Nanobody variants against a hemerythrin

The target was a hemerythrin from unclassified Candidatus Margulisiibacteriota.

Target sequence: MDFIVWNDTYSLNVANINEQHKELFELINNFYRGVDKSINKKTLSKVLAEFLNYTKYHFSTEETFLHKHDYPYYEEHKLVHDKFIMEIVDFQKAFNNDDIQPTIELLKFIKNWLISHIFIMDKQYSTYFQENDMIPG

Starting nanobody, numbered sequentially along the chain: QVKLQESGGGLVQPGGSLRLSCASSVPIFDFLGMGWYRQAPGKQRELVAGIPYPDHLMYADSVKGRFTISRDDAKNTVFLQMNSLTTEDTAVYYCNAVVLEDDEPREYWGQGTQVTVSS

The predicted pose of the binder on its target:
């Protein structure tokens, strides 16, 4: 059973962002399975790096879209993204130095962060563009 | 089923203060996020302040420095302290919660409470 499961309640009016959110779900599930099955550190480090790199790519895509369309709350949205990246980078650094280990509680934090972010912040911009007839392409 | 009940709205003069409360029928400690939205006549509903995850508070630019969102898990309540109110703050204020039920996110909304800022 997957740790996080996509369904249409997550959908925004931005098709490429929806596809990127689906990919993030898969990467979170891969990270969860690696932790749950206690895979070796070298492999788990690669899984974490893949998740982090894709997250940066996804955030950059979203931020570029919001900035291009003069979204009024672009700076707040980017700040939340930057803070999350900083937290995961700090974890990655400590994990690679053998200072800490990933736990199911970390995975729960990541899952809950992403769900809340989509439903509160991402839907805010989706609603904004829909109400202003700005259909992103 | 989660039920949200807003209170604390009313009529206030410009420069005045109000404190809104949103009481949940169930414990809120594991909610994914809670927030306050408002809708003025003829305008779209907008986020005013939110707690999207445990250590982050967010505010619309128009209310930063004047409004403070907080939560009290022991009371199952989220608050919005509104200071230095202006007529532009007149709206119906809605409480919102995002909850994970059987691995499915669900949104819950209160019925709204009217805030009117007028001389």
């Amino acid at each position: 059973m997957d740790f996080i499961v996509w369904n249409d309640t997550y959908s925004l009016n931005v098709a490429n962002i929806n596809e990127q959110h689906k990919e993030l779900f898969e990467l979170i599930n891969n990270f969860y399975r690696g932790v749950d099955k206690s895979i070796n550190k070298k492999t788990l480090s690669k899984v974490l790096a893949e998740f982090l790199n894709y997250t940066k790519y996804h955030f950059s895509t979203e931020e570029t879209f919001l900035h291009k369309h003069d979204y009024p709350y672009y700076e707040e949205h980017k700040l939340v993204h930057d803070k999350f990246i900083m937290e995961i980078v700090d974890f990655q650094k400590a994990f690679n130095n053998d200072d800490i280990q990933p736990t199911i509680e970390l995975l729960k934090f990541i899952k809950n962060w992403l769900i809340s972010h989509i439903f509160i912040m991402d839907k805010q911009y989706s609603t904004y563009f829909q109400e202003n007839d700005m259909i992103p392409g | 089923q989660v039920k949200l009940q807003e209170s604390g709205g009313g009529l206030v003069q410009p420069g005045g203060s109000l404190r809104l409360s949103c009481a949940s029928s169930v414990p809120i400690f594991d909610f994914l996020g809670m927030g306050w939205y408002r809708q003025a006549p003829g305008k779209q509903r907008e986020l005013v302040a939110g707690i999207p995850y445990p250590d982050h508070l967010m505010y619309a630019d128009s209310v930063k420095g004047r409004f403070t969102i907080s939560r009290d898990d022991a009371k199952n309540t989220v608050f919005l302290q509104m200071n230095s109110l202006t007529t532009e703050d007149t709206a119906v204020y809605y409480c919102n919660a995002v909850v994970l039920e059987d691995d499915e996110p669900r949104e819950y909304w209160g019925q709204g409470t009217q805030v009117t800022v007028s001389s």

Every structure and outcome here was computed, and none rests on a binding measurement.

The first variant carried L100→F in the nanobody's CDR3, where leucine grazed the target's K111 and I115. The modelled interface deteriorated. No reliable binding pose emerged, perhaps because the ring was too bulky.

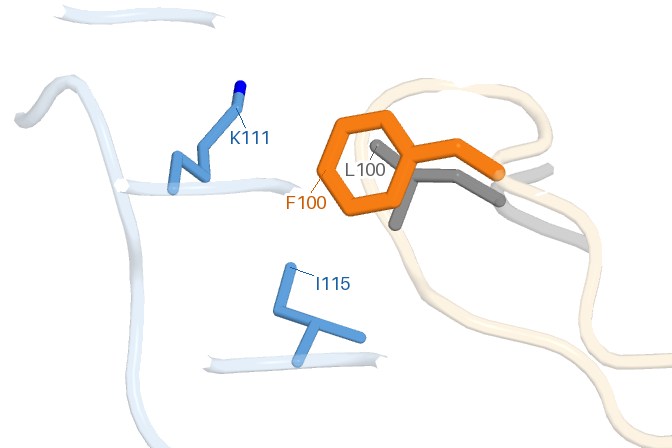
L100→F near target K111 and I115, with the old side chain gray, the new one orange and target residues blue. Throughout, dashed lines are the polar contacts of just the one model drawn; the text follows the consensus of the predictions, so the two can differ.

Y53→P replaced a CDR2 tyrosine that lay against target V80 and W113. The modelled interface deteriorated, leaving the pose uncertain. Proline probably gave up aromatic contact while constraining the loop.

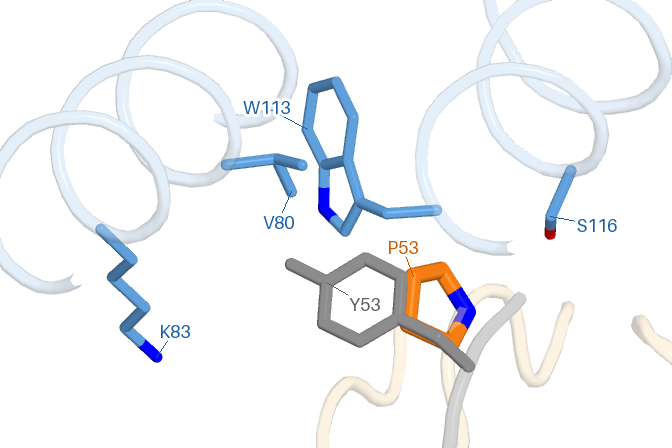
Y53→P with target V80, K83, W113 and S116.

In CDR1, L32→E changed a leucine that rested on target N112 and I115 and hydrogen-bonded to S116 through its backbone. This variant's modelled interface deteriorated and had no dependable pose. A charge was probably costly beside the nonpolar I115.

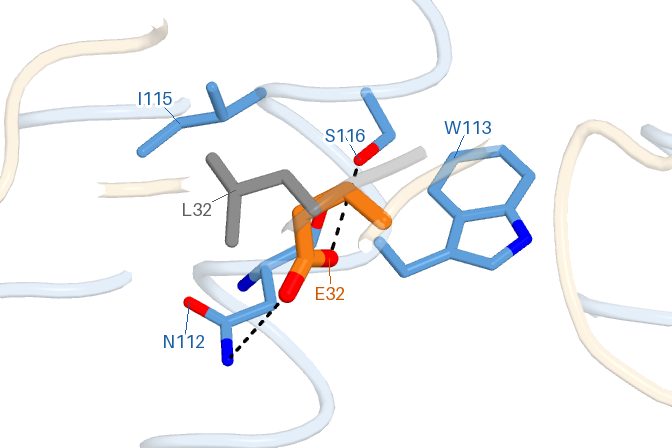
L32→E with target N112, W113, I115 and S116.

G33→T and Y53→I came together. The CDR1 glycine brushed target S116 and I120, and the tyrosine touched V80 and W113. The modelled interface deteriorated. With the pose unresolved, neither mutation could be singled out.

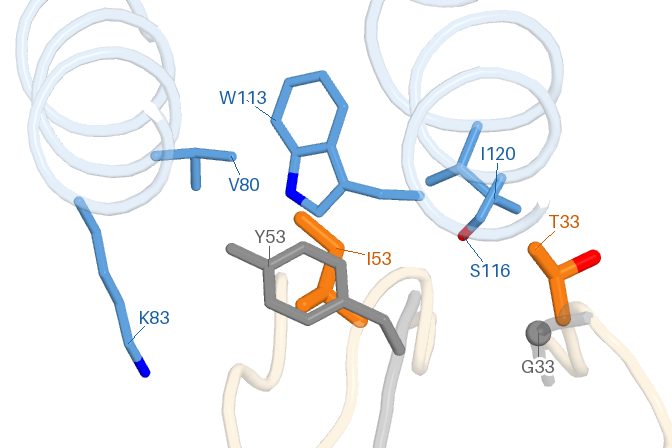
G33→T and Y53→I with target V80, W113, S116 and I120.

Y53→I was next paired with P52→V. Beside the tyrosine's contacts with target V80 and W113, the CDR2 proline touched I120 and made a backbone hydrogen bond to S116. The modelled interface improved, and this variant became the template. V52 kept I120 but not the bond, and I53 lay against target N112 and S116. The nanobody's L32 traded its S116 bond for packing, its H56 reached target M121, and its E107 loosened from target F119. Removing proline may have let the loop resettle, though neither mutation was tested alone.

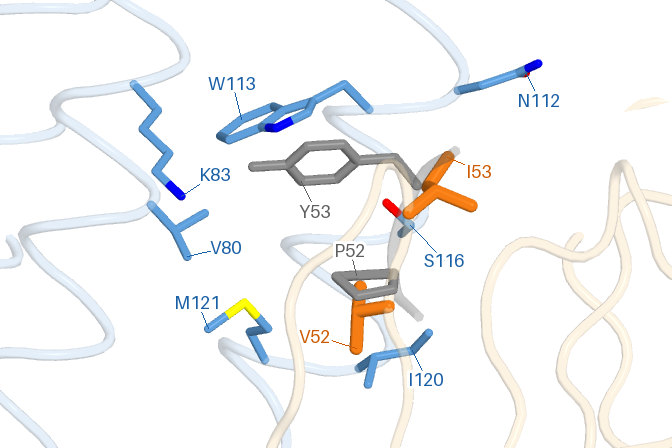
P52→V and Y53→I with target N112, W113, S116, I120 and M121.

H56→F altered a CDR2 histidine that hydrogen-bonded to target E76 and nestled against E76, V80 and M121. The modelled interface deteriorated sharply, and no trustworthy pose remained. Phenylalanine offers a ring but no donor for the carboxylate, a likely cause.

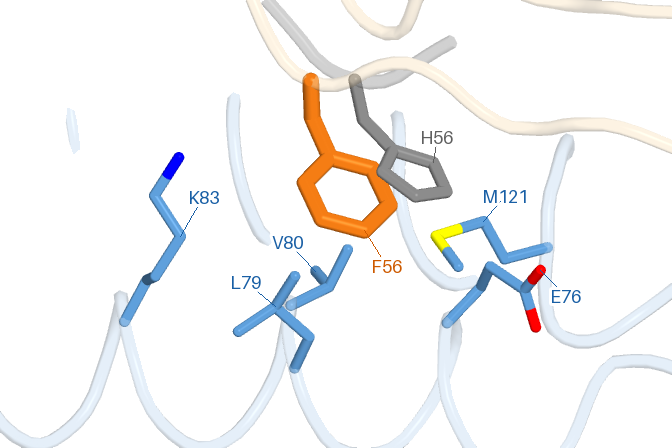
H56→F with target E76, V80, K83 and M121.

Another variant combined L32→F with H56→F. The leucine touched target N112, I115 and S116, and the histidine met E76, V80 and M121. Again the modelled interface deteriorated greatly, with no settled pose. H56→F had done as much alone, so little could be learned about F32.

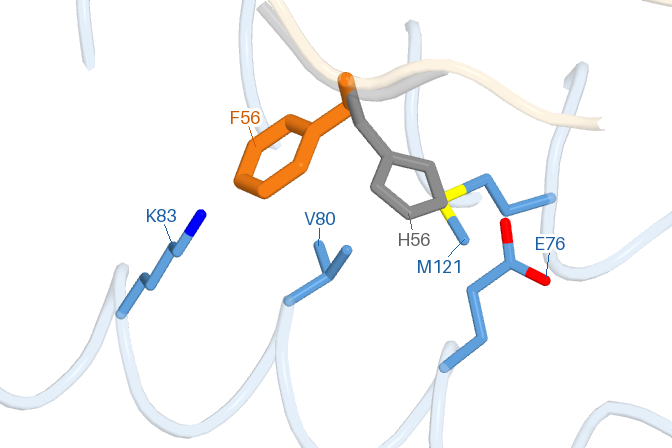
H56→F, laid onto the template's pose, with target E76, V80, K83 and M121.

Y59→I in CDR2 accompanied L100→I. The tyrosine skimmed target Y73, and the leucine sat against I115. The modelled interface deteriorated. I59 lightly touched target Y73 and E76 and I100 still met I115, so the contacts did not explain the result.

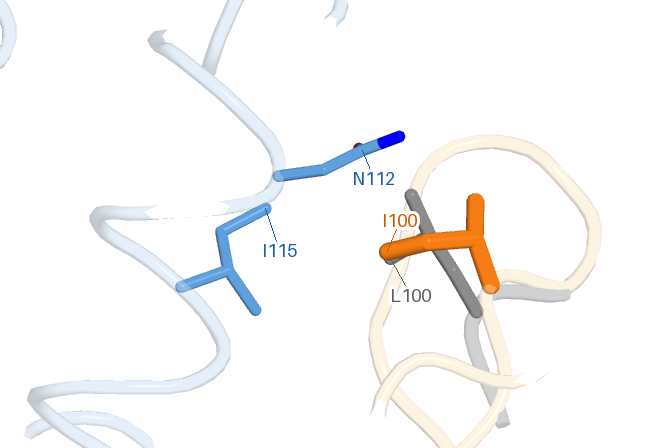
L100→I with target N112 and I115.

P105→R replaced a CDR3 proline seated among target Y10, I115 and F119. A large deterioration of the modelled interface followed, with no reliable pose. A long, charged side chain probably suited this hydrophobic patch poorly, and the loop also lost proline's rigidity.

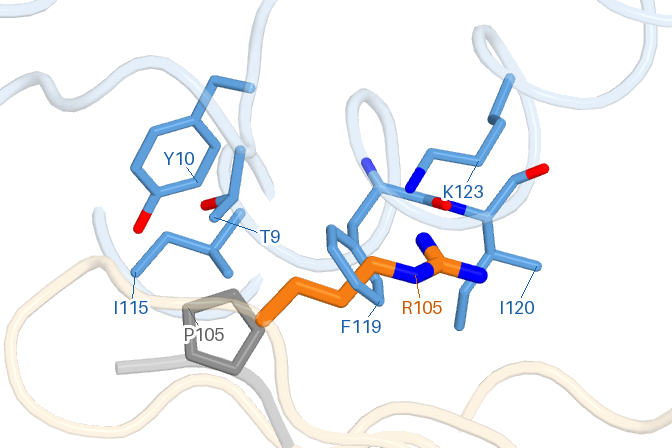
P105→R, laid onto the template's pose, with target Y10, I115 and F119.

M58→R changed a CDR2 methionine in only light contact with target E76, M121 and Q124. The modelled interface improved, and the mutation joined the template. R58 hydrogen-bonded to target Q124, suggesting that a long polar side chain made better use of this spot.

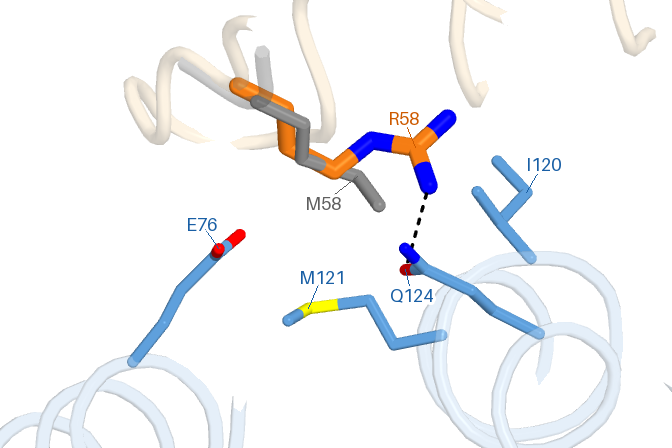
M58→R with target E76, I120, M121 and Q124.

G33→W was made where the nanobody's glycine just reached target I120. The modelled interface deteriorated severely, and the nanobody could not be placed with confidence. There was probably no room for an indole ring.

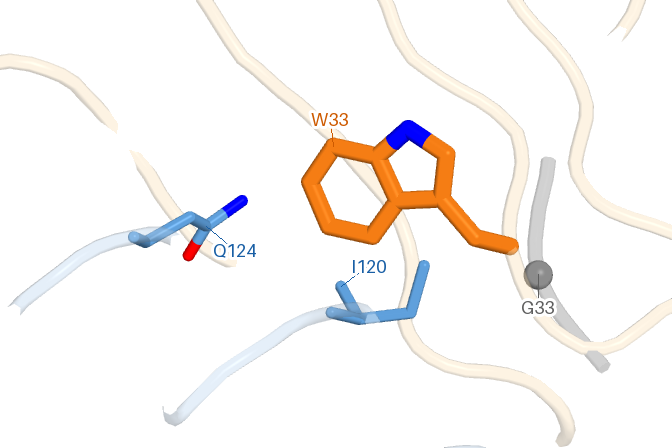
G33→W with target I120 and Q124.

I53→V was combined with V98→G in CDR3. The isoleucine contacted target N112 and S116, and the valine covered F119 and I120. The modelled interface deteriorated markedly. V53 only grazed target N112, W113 and S116, and G98 scarcely reached F119. The nanobody's L32 and P105 lost their packing with target N112 and I115, respectively. Gains elsewhere, including a salt bridge from its R58 to target E76, apparently could not offset the thinner packing.

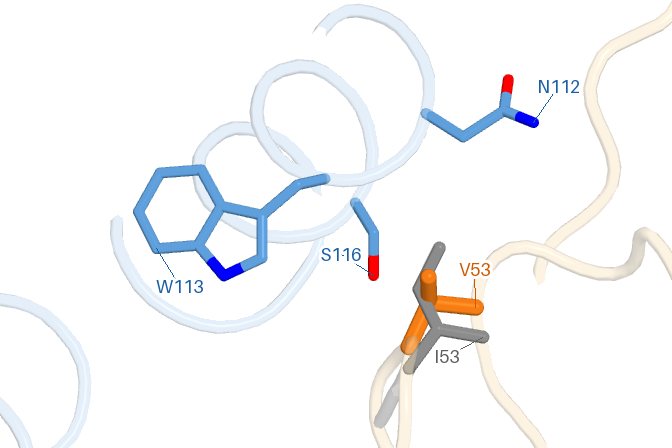
I53→V with target N112, W113 and S116.

E104→G removed a CDR3 side chain that brushed target N7. The modelled interface improved, and G104 entered the template. Glycine only skimmed target Y10, and the nanobody's D103 lost its salt bridge to target K111. The contacts did not account for the gain, though a more flexible turn might have contributed.

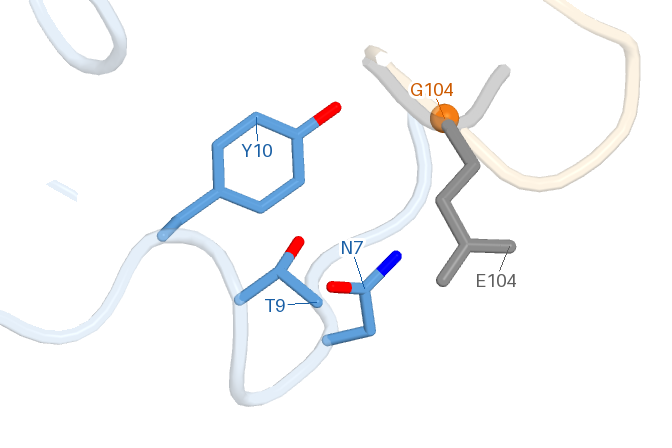
E104→G with target N7, T9 and Y10.

I53→Y restored the starting tyrosine, alongside D103→N in CDR3. The isoleucine lay on target N112 and S116, and the aspartate had a backbone hydrogen bond to N7. The modelled interface improved, and both mutations were carried forward. Y53 now spread across target F109, N112 and W113 and made a backbone hydrogen bond to S116, while N103 kept the N7 bond. The nanobody's L32 regained its S116 bond, and its V52 and P54 reached target M121 and F109, respectively. Aromatic packing was a plausible contributor, but the mutations were not separated.

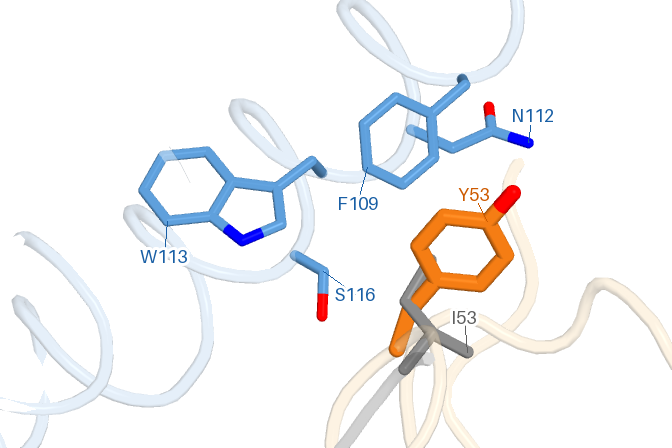
I53→Y with target F109, N112, W113 and S116.

L32→I and G33→R changed neighbouring CDR1 residues. The leucine touched target N112, I115 and S116, with a backbone bond to S116, and the glycine grazed I120. The modelled interface deteriorated steeply. I32 kept S116 but left N112 and I115, and both new residues pressed on target I120. The nanobody's V98 lost I120, V52 lost M121 and Y53 lost its S116 bond, although R58 gained a salt bridge to target E76. Crowding around I120 may have displaced the neighbouring loops.

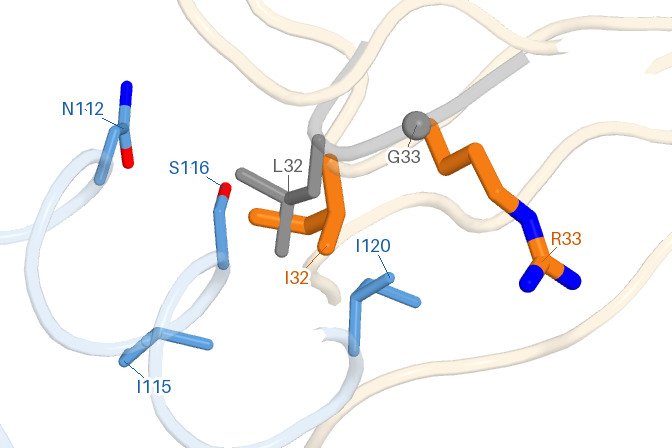
L32→I and G33→R with target N112, I115, S116 and I120.

L32→D came with E107→D in CDR3. The leucine held its contacts with target N112, I115 and S116, while the glutamate touched F119 only faintly. The modelled interface deteriorated greatly and yielded no credible pose. The result echoed L32→E and suggested that acid was unwelcome there, although E107→D could have contributed.

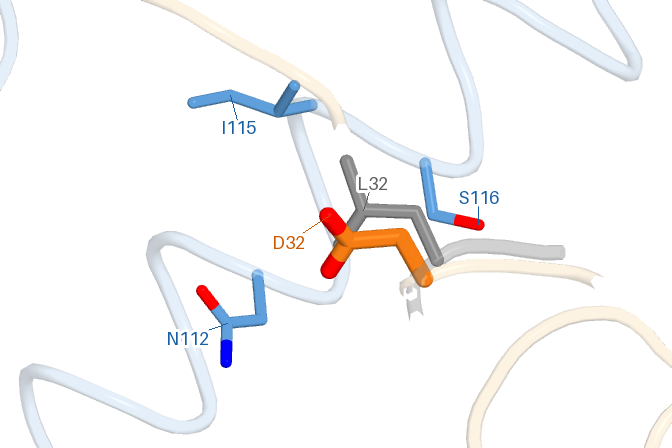
L32→D, laid onto the template's pose, with target N112, I115 and S116.

M34→V was paired with N103→D. The CDR1 methionine had no consistent target contact, and the asparagine's backbone bonded to target N7. The modelled interface was essentially unchanged, and the template was retained. V34 made no lasting contact and D103 kept the N7 bond, while the nanobody's L32 and Y53 lost their bonds to target S116. The identity of residue 103 seemed to matter little, as might be expected of a backbone contact.

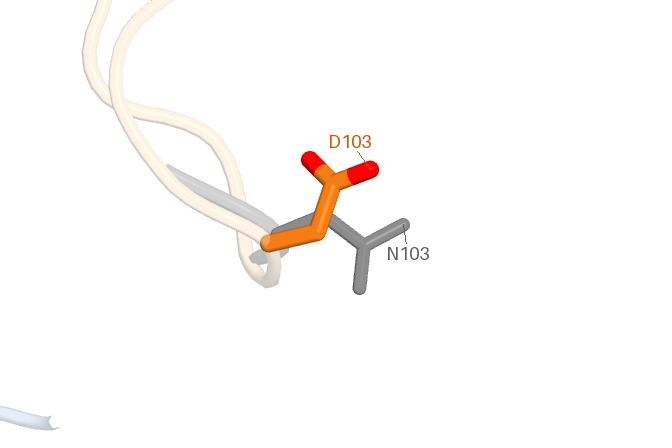
N103→D, with no target residue close enough to be drawn.

Y53→F was tried with G104→E. The tyrosine lay on target F109, N112 and W113 with a backbone bond to S116, and the glycine skimmed N7 and Y10. The modelled interface held about level, so the template stayed. F53 kept the packing without the bond, and E104 hydrogen-bonded to target N7. The nanobody's N103 gained contact with target V5 and a hydrogen bond to K111, while its P105 lost target I115. The tyrosine hydroxyl appeared dispensable, though opposing effects could have cancelled.

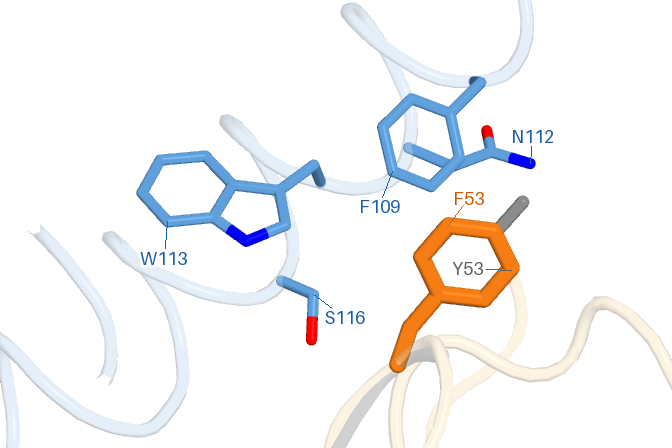
Y53→F with target F109, N112, W113 and S116.

The best design overall carried P52→V, M58→R, D103→N and E104→G, with tyrosine back at position 53. Its modelled interface was greatly improved over the start and was predicted with confidence.

Final sequence: QVKLQESGGGLVQPGGSLRLSCASSVPIFDFLGMGWYRQAPGKQRELVAGIVYPDHLRYADSVKGRFTISRDDAKNTVFLQMNSLTTEDTAVYYCNAVVLEDNGPREYWGQGTQVTVSS

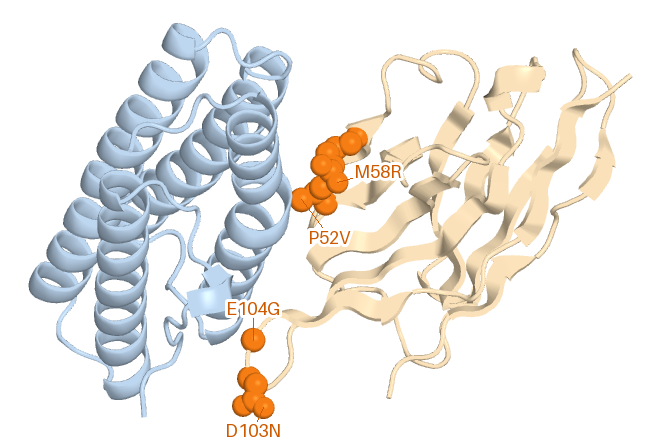
The final complex, with the target pale blue, the nanobody pale orange and side chains that differ from the start as orange spheres.

The predictions favored nonpolar coverage of the target's helical surface. On the nanobody, that meant leucine at 32 against target N112, I115 and S116, valine at 52 on target I120 and M121, and an aromatic ring at 53 over target F109, N112 and W113. In CDR3, V98 covered target F119 and I120, L100 met target I115, and P105 fitted among target Y10, I115 and F119. The favored polar partners were histidine at 56 for target E76 and arginine at 58 for target Q124. The nanobody's D55 also formed a salt bridge with target K83, though it was never varied. Glycine was favored at 33 and, less clearly, at 104.

The predictions argued against acid at nanobody position 32, proline at 53, phenylalanine at 56 or 100, arginine at 105 and bulk at 33. Shrinking the side chains at 53 and 98 together was also disfavored, and added salt bridges did not rescue variants that had lost packing.